Substitutions in a minibinder against a DinB-like protein

The starting design is a 71-residue minibinder with three helices, modelled against a DinB-like domain-containing protein from the Terrabacteria group. Structures and outcomes here are computed rather than measured, with each effect judged by comparing predicted interfaces.

Target sequence: MNRVYLEFGPKKVFACSLDWPGWCRVAKGEQPAVDLLTDYVPRYRVIAERAGLTFEPGPPEIVERLPGGTSTDFGAPEARPEADHEPLDAERAGRDVAVLRAAWELFDEVVAVSPEELRKGPRGGGRDLTKIYHHVVDAERSYARKVGVRHKPYTSRQDRDAMRDELAEVLSRPWEPPAVTAWPPRYAVRKLAWHVIDHLWEIEDRREG

Starting design: DPFEYLLFAQDIVDYVSQEEDDDADLNRAAENAIDYALKVVNDPDSSEEEVEEAVKDVKKFMKKVIKRYRQ

The two are predicted to dock like this:
Amino acid sequence: MNRVYLEFGPKKVFACSLDWPGWCRVAKGEQPAVDLLTDYVPRYRVIAERAGLTFEPGPPEIVERLPGGTSTDFGAPEARPEADHEPLDAERAGRDVAVLRAAWELFDEVVAVSPEELRKGPRGGGRDLTKIYHHVVDAERSYARKVGVRHKPYTSRQDRDAMRDELAEVLSRPWEPPAVTAWPPRYAVRKLAWHVIDHLWEIEDRREG
Amino acid sequence: DPFEYLLFAQDIVDYVSQEEDDDADLNRAAENAIDYALKVVNDPDSSEEEVEEAVKDVKKFMKKVIKRYRQ
Repeated sequence: MNRVYLEFGPKKVFACSLDWPGWCRVAKGEQPAVDLLTDYVPRYRVIAERAGLTFEPGPPEIVERLPGGTSTDFGAPEARPEADHEPLDAERAGRDVAVLRAAWELFDEVVAVSPEELRKGPRGGGRDLTKIYHHVVDAERSYARKVGVRHKPYTSRQDRDAMRDELAEVLSRPWEPPAVTAWPPRYAVRKLAWHVIDHLWEIEDRREG
Repeated sequence: DPFEYLLFAQDIVDYVSQEEDDDADLNRAAENAIDYALKVVNDPDSSEEEVEEAVKDVKKFMKKVIKRYRQ
């Protein structure tokens, strides 16, 4: 099953999977975004199988079309589908968190084998590996606050892993609307997964190898 | 929230810097302002005024980055 929502910015469209957290792509137009999402099946399969899941999503089914905003055109999804407000049982919550944990593991593995200097854009832009790593870790801490998980700035991997473990525990619980935190857990898992997956794929694309 | 905003700004600058039509000098200036502002925001000894000033500088650069990209 692959229910997909579309998020429309002024110039670009995101196609985002509701059933597979972090599987989403942005392109100039609706059909190009859906096609790009499909092109990423082999790359997302690595994450889903690391999570212990069988990844056979089938054809995309477009279930919602939503307005986005400025962030949409810059490769960051912001729309909130109606599904994020539905009850979430422990089995589904645990399954989605398993995907998030797999993404965390793969990100760390990609970082460990990648060079510090990454391929630059045509005019010399783009962050190198250490800056991407700290950006991802900082964003996880920021997103965690949206579901009530608050940690002070940290630099050690041990502190990062403690925050990630607390976050995973909170997000794997069954949940009933309405949200008492800024983000419902289904959205939080999707946002967390998108961000770390987008950057691990960025690193893979920009390393020479 | 200044911290959340700065992380969003990092993603924008990273995204535009990979385009063929990016302004590398503007993007580098934006990156430098963001890096400084993150240091200020994450330092518990920073005053509210120091945070506000650093974020204001980032917003100035981001306005230019977004305008340039959308043209």

Helix 1 supplies most of the interface. Near its start, the binder's D1, F3 and E4 meet a basic patch formed by the target's R141, R145 and K146. The binder's L7, Q10 and D11 gather around target H135, while its I12, Y15 and V16 join I66 and Y69 of helix 3 around target F74. The loop after helix 1 lies along a glycine-rich target loop that carries R123.

Each variant is made from the best design so far and compared with it. Its substitutions are carried forward only if it comes out ahead.

1. D14->T changes a helix 1 aspartate that forms a salt bridge with target R127 but also lies near the negatively charged target E202. The variant comes out ahead in the prediction and is kept. T14 holds on to R127 through a hydrogen bond. A neutral polar group probably suits this spot because it can engage the arginine without repelling the glutamate.

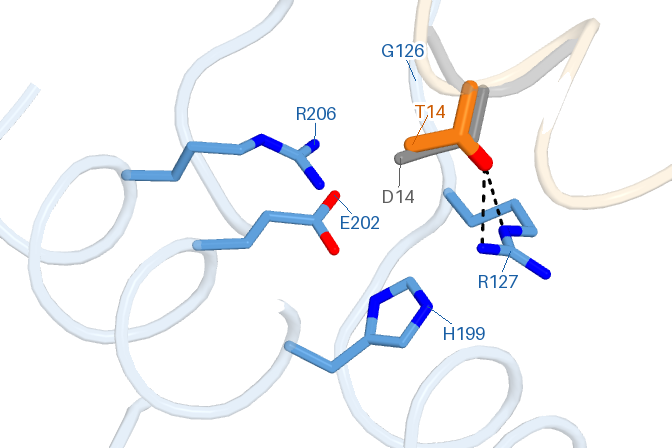
D14->T, with the old side chain in gray, the new one in orange and target residues, including R127 and E202, in blue. Dashes in these pictures mark polar contacts in a single prediction; some don't hold up in repeat predictions, and the text doesn't count them.

2. L7->S replaces a helix 1 leucine that rests against the target's H135, D138 and A139. This is computed to be strongly unfavorable. The binder can no longer be placed on the target with confidence. Serine is small and polar, so it likely fails to supply the nonpolar packing that seats this part of the helix.

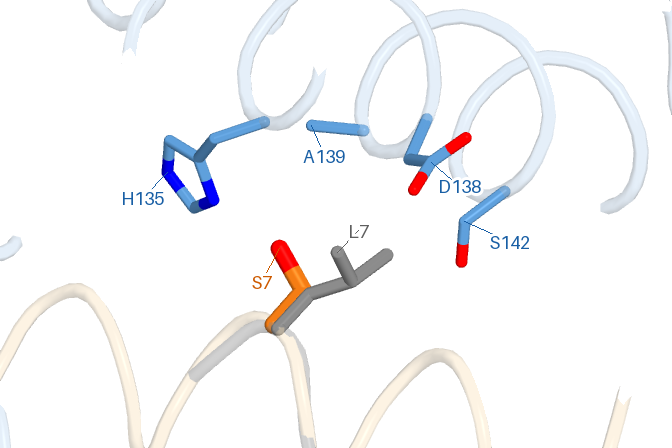
L7->S laid onto the earlier design's pose, beside target H135, D138, A139 and S142.

3. Y15->A removes a helix 1 tyrosine that hydrogen-bonds to target K12 and covers target F74 and G75. The prediction puts this variant behind. A15 touches only F74, and the binder's Y69 picks up hydrogen bonds with target K11 and D73. These apparently do not make up for the missing ring and hydroxyl.

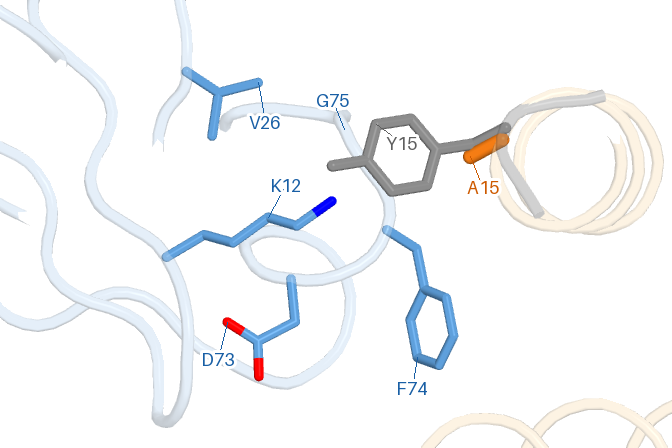
Y15->A with target K12, F74 and G75.

4. D11->Y and T14->W are made together in helix 1. D11 hydrogen-bonds to the target's H135, H195 and H199, and T14 to its R127. The pair comes out far behind, and no reliable pose emerges. Large aromatic rings probably crowd this polar site and disrupt the bonds to the histidines, although the effect cannot be assigned to either substitution alone.

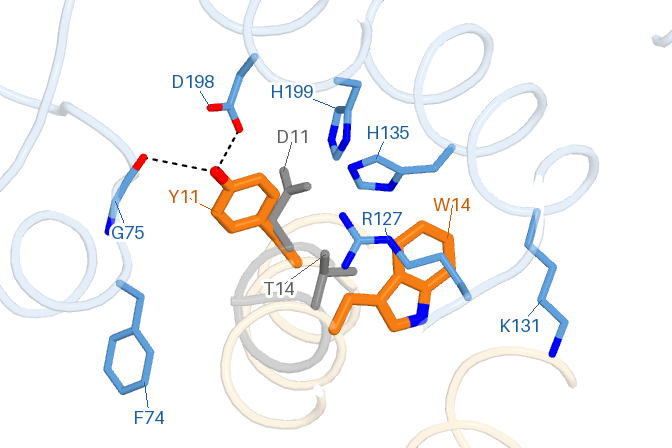
D11->Y and T14->W among target residues including R127, H135 and H199.

5. D22->Y alters the loop after helix 1, where the aspartate leans on target R123. The substitution is computed to be favorable and is carried forward. Y22 lies against both R123 and G125 of the target, plausibly because a flat ring fits well over an arginine and exposed glycine backbone. Elsewhere, binder A24 leaves R123, while binder I66 and R70 gain contact with target T70 and F74, respectively.

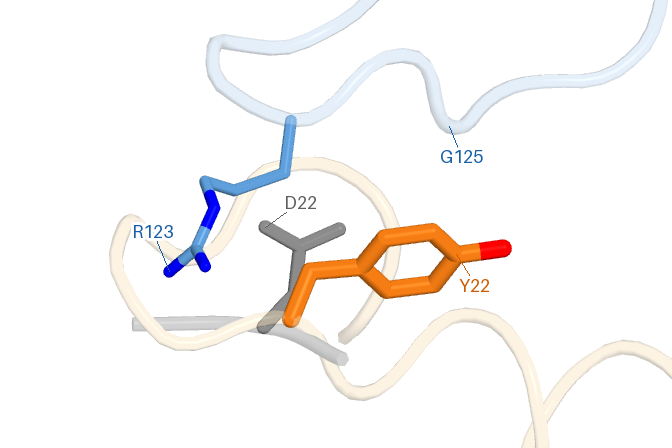
D22->Y next to target R123 and G125.

6. F3->Y adds a hydroxyl to a helix 1 ring that lies across the target's D138, R141, S142 and R145. The variant falls far behind in the prediction. Its placement is too uncertain for contacts to explain why. One possibility is that the site has no room for a longer aromatic side chain.

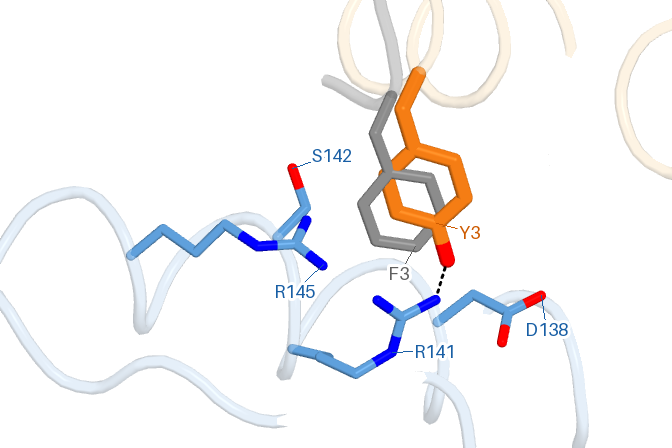
F3->Y with target D138, R141, S142 and R145.

7. E4->D shortens a helix 1 side chain that pairs with target K146, and Y15->R replaces the tyrosine touching target K12, F74 and G75. Together they are computed to be strongly unfavorable. D4 keeps the salt bridge and adds a hydrogen bond to target S142. R15 bonds to the backbone of F74 and G75 and pairs with target D198, but loses the K12 bond and the packing against F74. That loss may contribute, given the result with alanine, but the two substitutions are not separated here.

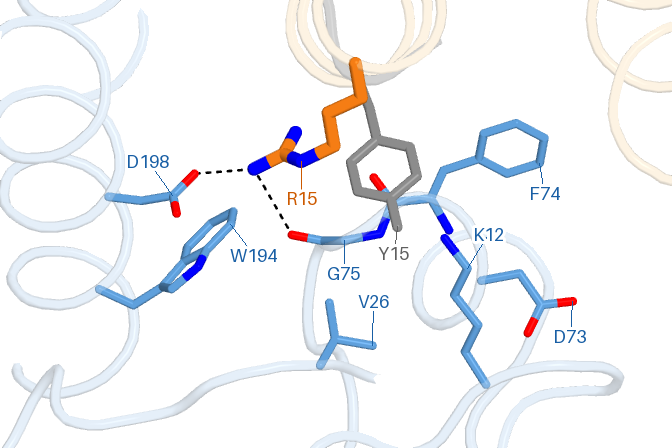
Y15->R with target K12, F74, G75 and D198.

8. T14->N changes the threonine bonded to target R127. It comes with R70->S at the end of helix 3, where the arginine touches target P10 and F74 and hydrogen-bonds to target K11 and T70. This variant comes out ahead, and both substitutions are kept. N14 hydrogen-bonds to target E202 as well as R127, S70 retains only the backbone bond to K11, and binder E20 gains contact with target P122. An amide both donates and accepts hydrogen bonds, which may suit a position between opposite charges, though the credit belongs to the pair.

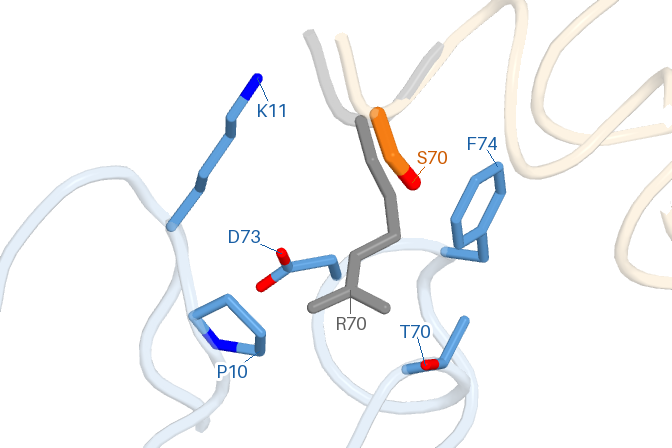
R70->S near target P10, K11, T70 and F74.

9. F3->R puts a positive charge in place of the ring lying on target D138, R141, S142 and R145. The computed effect is strongly unfavorable. The binder adopts a different pose, in which R3 has no lasting contact with the target. Repulsion from R141 and R145 is a likely cause.

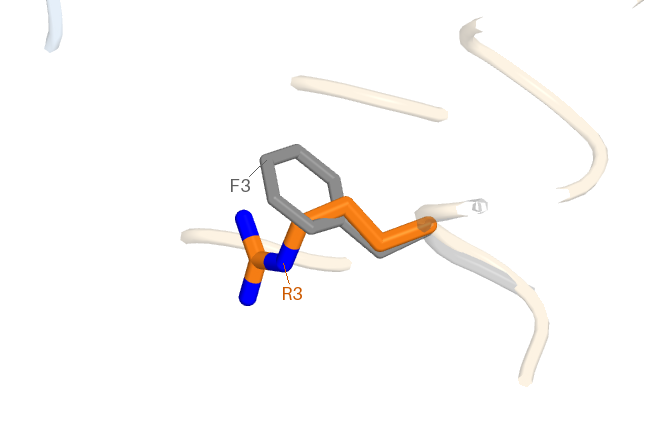
F3->R, with the old binder laid onto the new pose and no target residue close enough to draw.

10. F3->W enlarges the same ring, while Q10->M replaces a helix 1 glutamine that touches and hydrogen-bonds to target H135. The combination comes out far behind in the prediction. The pose changes, and neither new residue settles against the target. Tryptophan may be too bulky, and methionine cannot reproduce the amide's hydrogen bonding, so either or both could be responsible.

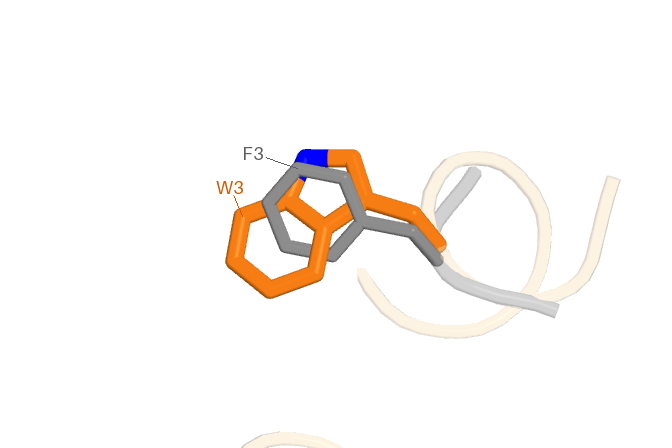
F3->W, with the old binder overlaid on the new pose and no target residue within drawing range.

11. F3->E exchanges the ring at the basic patch for an acid, and Q18->R changes a helix 1 glutamine that only grazes the target's glycine-rich loop and R206. The pair is computed to be unfavorable. E3 forms salt bridges with target R141 and R145 but sits near the like charge of target D138, while R18 merely brushes target P122 and E202. Binder Q10 loses its packing against target H135, and binder N42 lets go of target R141 and P153. These costs may outweigh the new salt bridges.

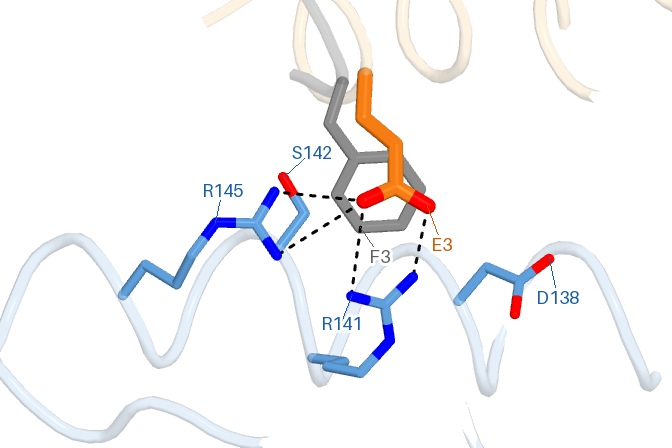
F3->E facing target D138, R141, S142 and R145.

12. L7->R replaces the leucine that now rests on target D138 and A139. The prediction is about level with the best design so far, so leucine stays. The binder takes a different pose, with no consistent partner for R7. The tie therefore reflects another arrangement and does not show that arginine fits the leucine's site.

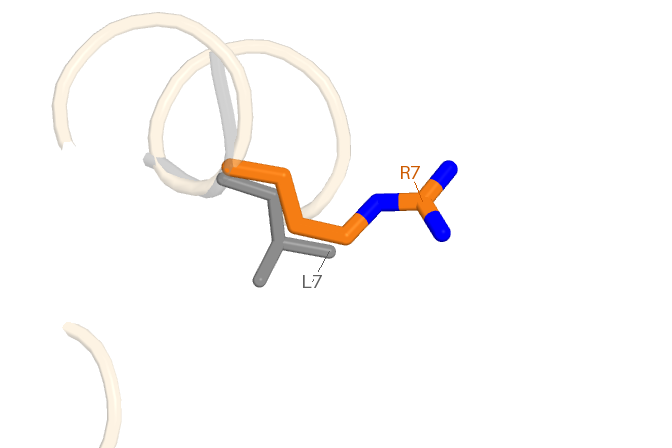
L7->R, with the old binder laid onto the new pose and no target residue near enough to show.

13. F3->E, at the ring covering target D138, R141, S142 and R145, is paired with F8->L, at a helix 1 ring touching target S71. The variant comes out ahead in the prediction, and both changes are carried forward. E3 pairs with R141 and R145, and L8 keeps the S71 contact. Binder E20 gains a backbone hydrogen bond to target R123, while binder D35 loses its salt bridge to target K131. Complementary charge plausibly helps, but E3 also appears in variant 11, so its value cannot be separated from that of the accompanying substitution.

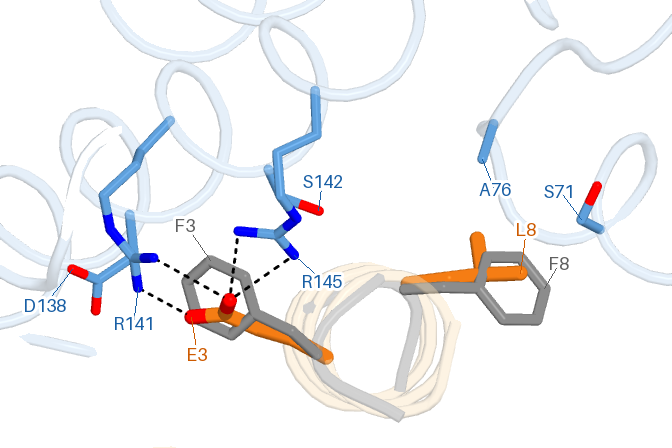
F3->E and F8->L with target S71, R141 and R145.

14. Y15->R replaces the tyrosine on target K12, F74 and G75, and Q71->R changes the binder's terminal residue, which has a backbone hydrogen bond to target K11. This combination lands behind in the prediction. R15 trades the tyrosine's contacts for a salt bridge with target D198, and R71 hardly reaches K11. Neither change is isolated, but the result fits a preference for tyrosine at position 15.

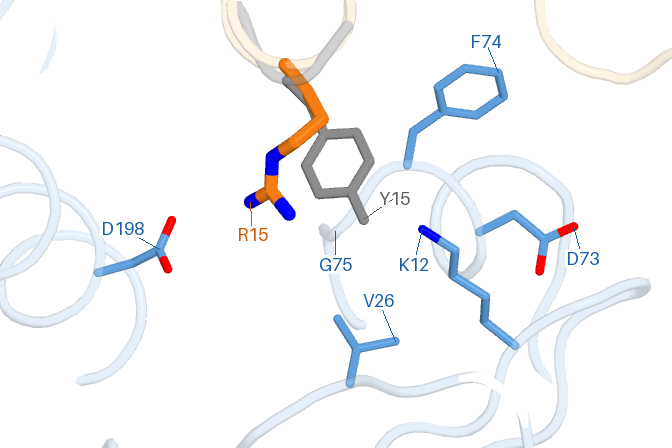
Y15->R beside target K12, F74, G75 and D198.

15. R68->K swaps one basic residue for another at a helix 3 position with no regular target contact. The computed result is essentially unchanged, and arginine stays. K68 also remains clear of the target, which probably explains the tie. The salt bridge between binder D35 and target K131 returns without evident benefit.

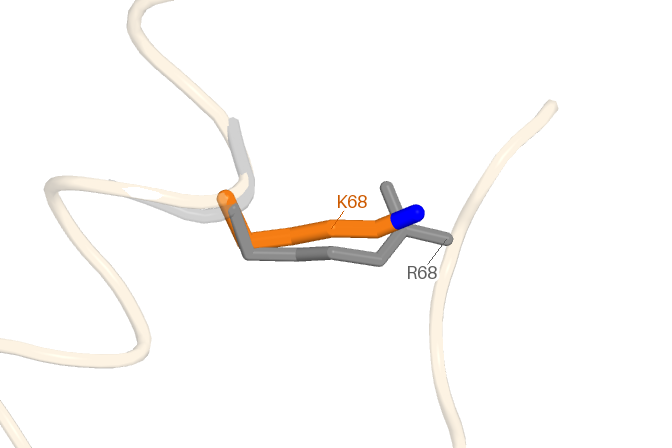
R68->K, with no target residue close enough to draw.

16. E20->D shortens a loop residue that touches target P122 and has a backbone hydrogen bond to target R123. It comes with R68->K, away from the interface. The pair is computed to be about neutral and is not kept. D20 loses the P122 contact but preserves the backbone bond, suggesting that side chain length matters little here.

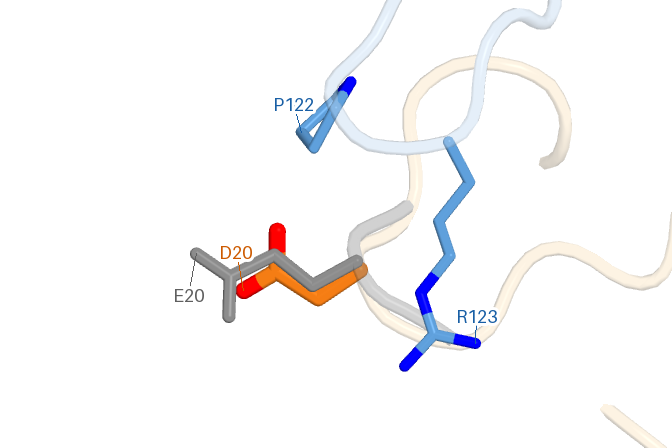
E20->D alongside target P122 and R123.

17. K56->R changes a helix 3 lysine that does not engage the target. The variant comes out about even, so lysine remains. R56 finds no target partner either, and a swap that conserves charge outside the interface presumably has little to act on.

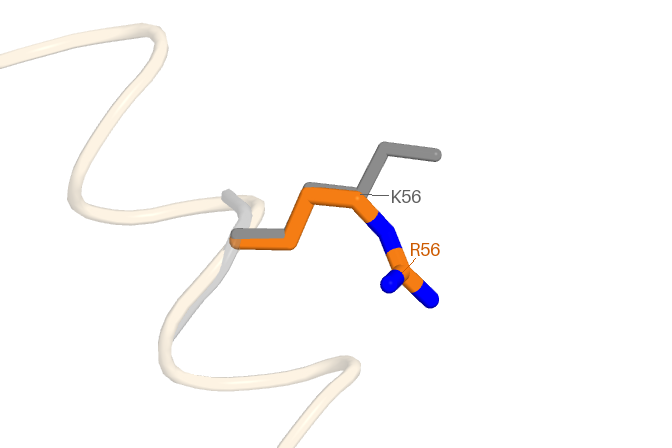
K56->R, with no target residue within drawing range.

The best design overall is variant 13, which carries F3->E, F8->L, D14->N, D22->Y and R70->S. It comes out far ahead of the starting design, and its interface is predicted with confidence.

Final design: DPEEYLLLAQDIVNYVSQEEDYDADLNRAAENAIDYALKVVNDPDSSEEEVEEAVKDVKKFMKKVIKRYSQ

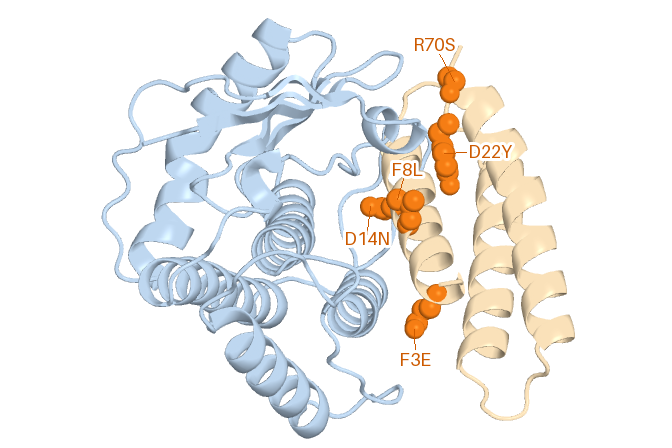
The final complex, with the target in pale blue, the binder in pale orange and side chains that differ from the start as orange spheres.

For this target, the predictions favor an interface carried by helix 1. At its center, binder L7 provides nonpolar packing, Q10 hydrogen-bonds to target H135, and the short, acidic D11 reaches the target's histidine cluster. Position 14 does better with a neutral polar side chain than with aspartate, given its place between target R127 and E202. Tyrosine is favored at position 15, where it joins binder I12, V16, I66 and Y69 around target F74, and at position 22, against the glycine-rich loop.

Facing the target's basic patch, the best design has acids at positions 1, 3 and 4. Phenylalanine also serves at position 3, and glutamate there comes out ahead only alongside L8, just as N14 and S70 are supported only as a pair.

The predictions argue against tyrosine or arginine at position 3, serine at position 7 and the loss of Y15. Paired substitutions also cast doubt on tryptophan at position 3 and on bulky rings at positions 11 and 14. Conservative swaps at positions 20, 56 and 68 make little computed difference, and a new salt bridge is no guarantee of a better prediction when packing is given up to make it.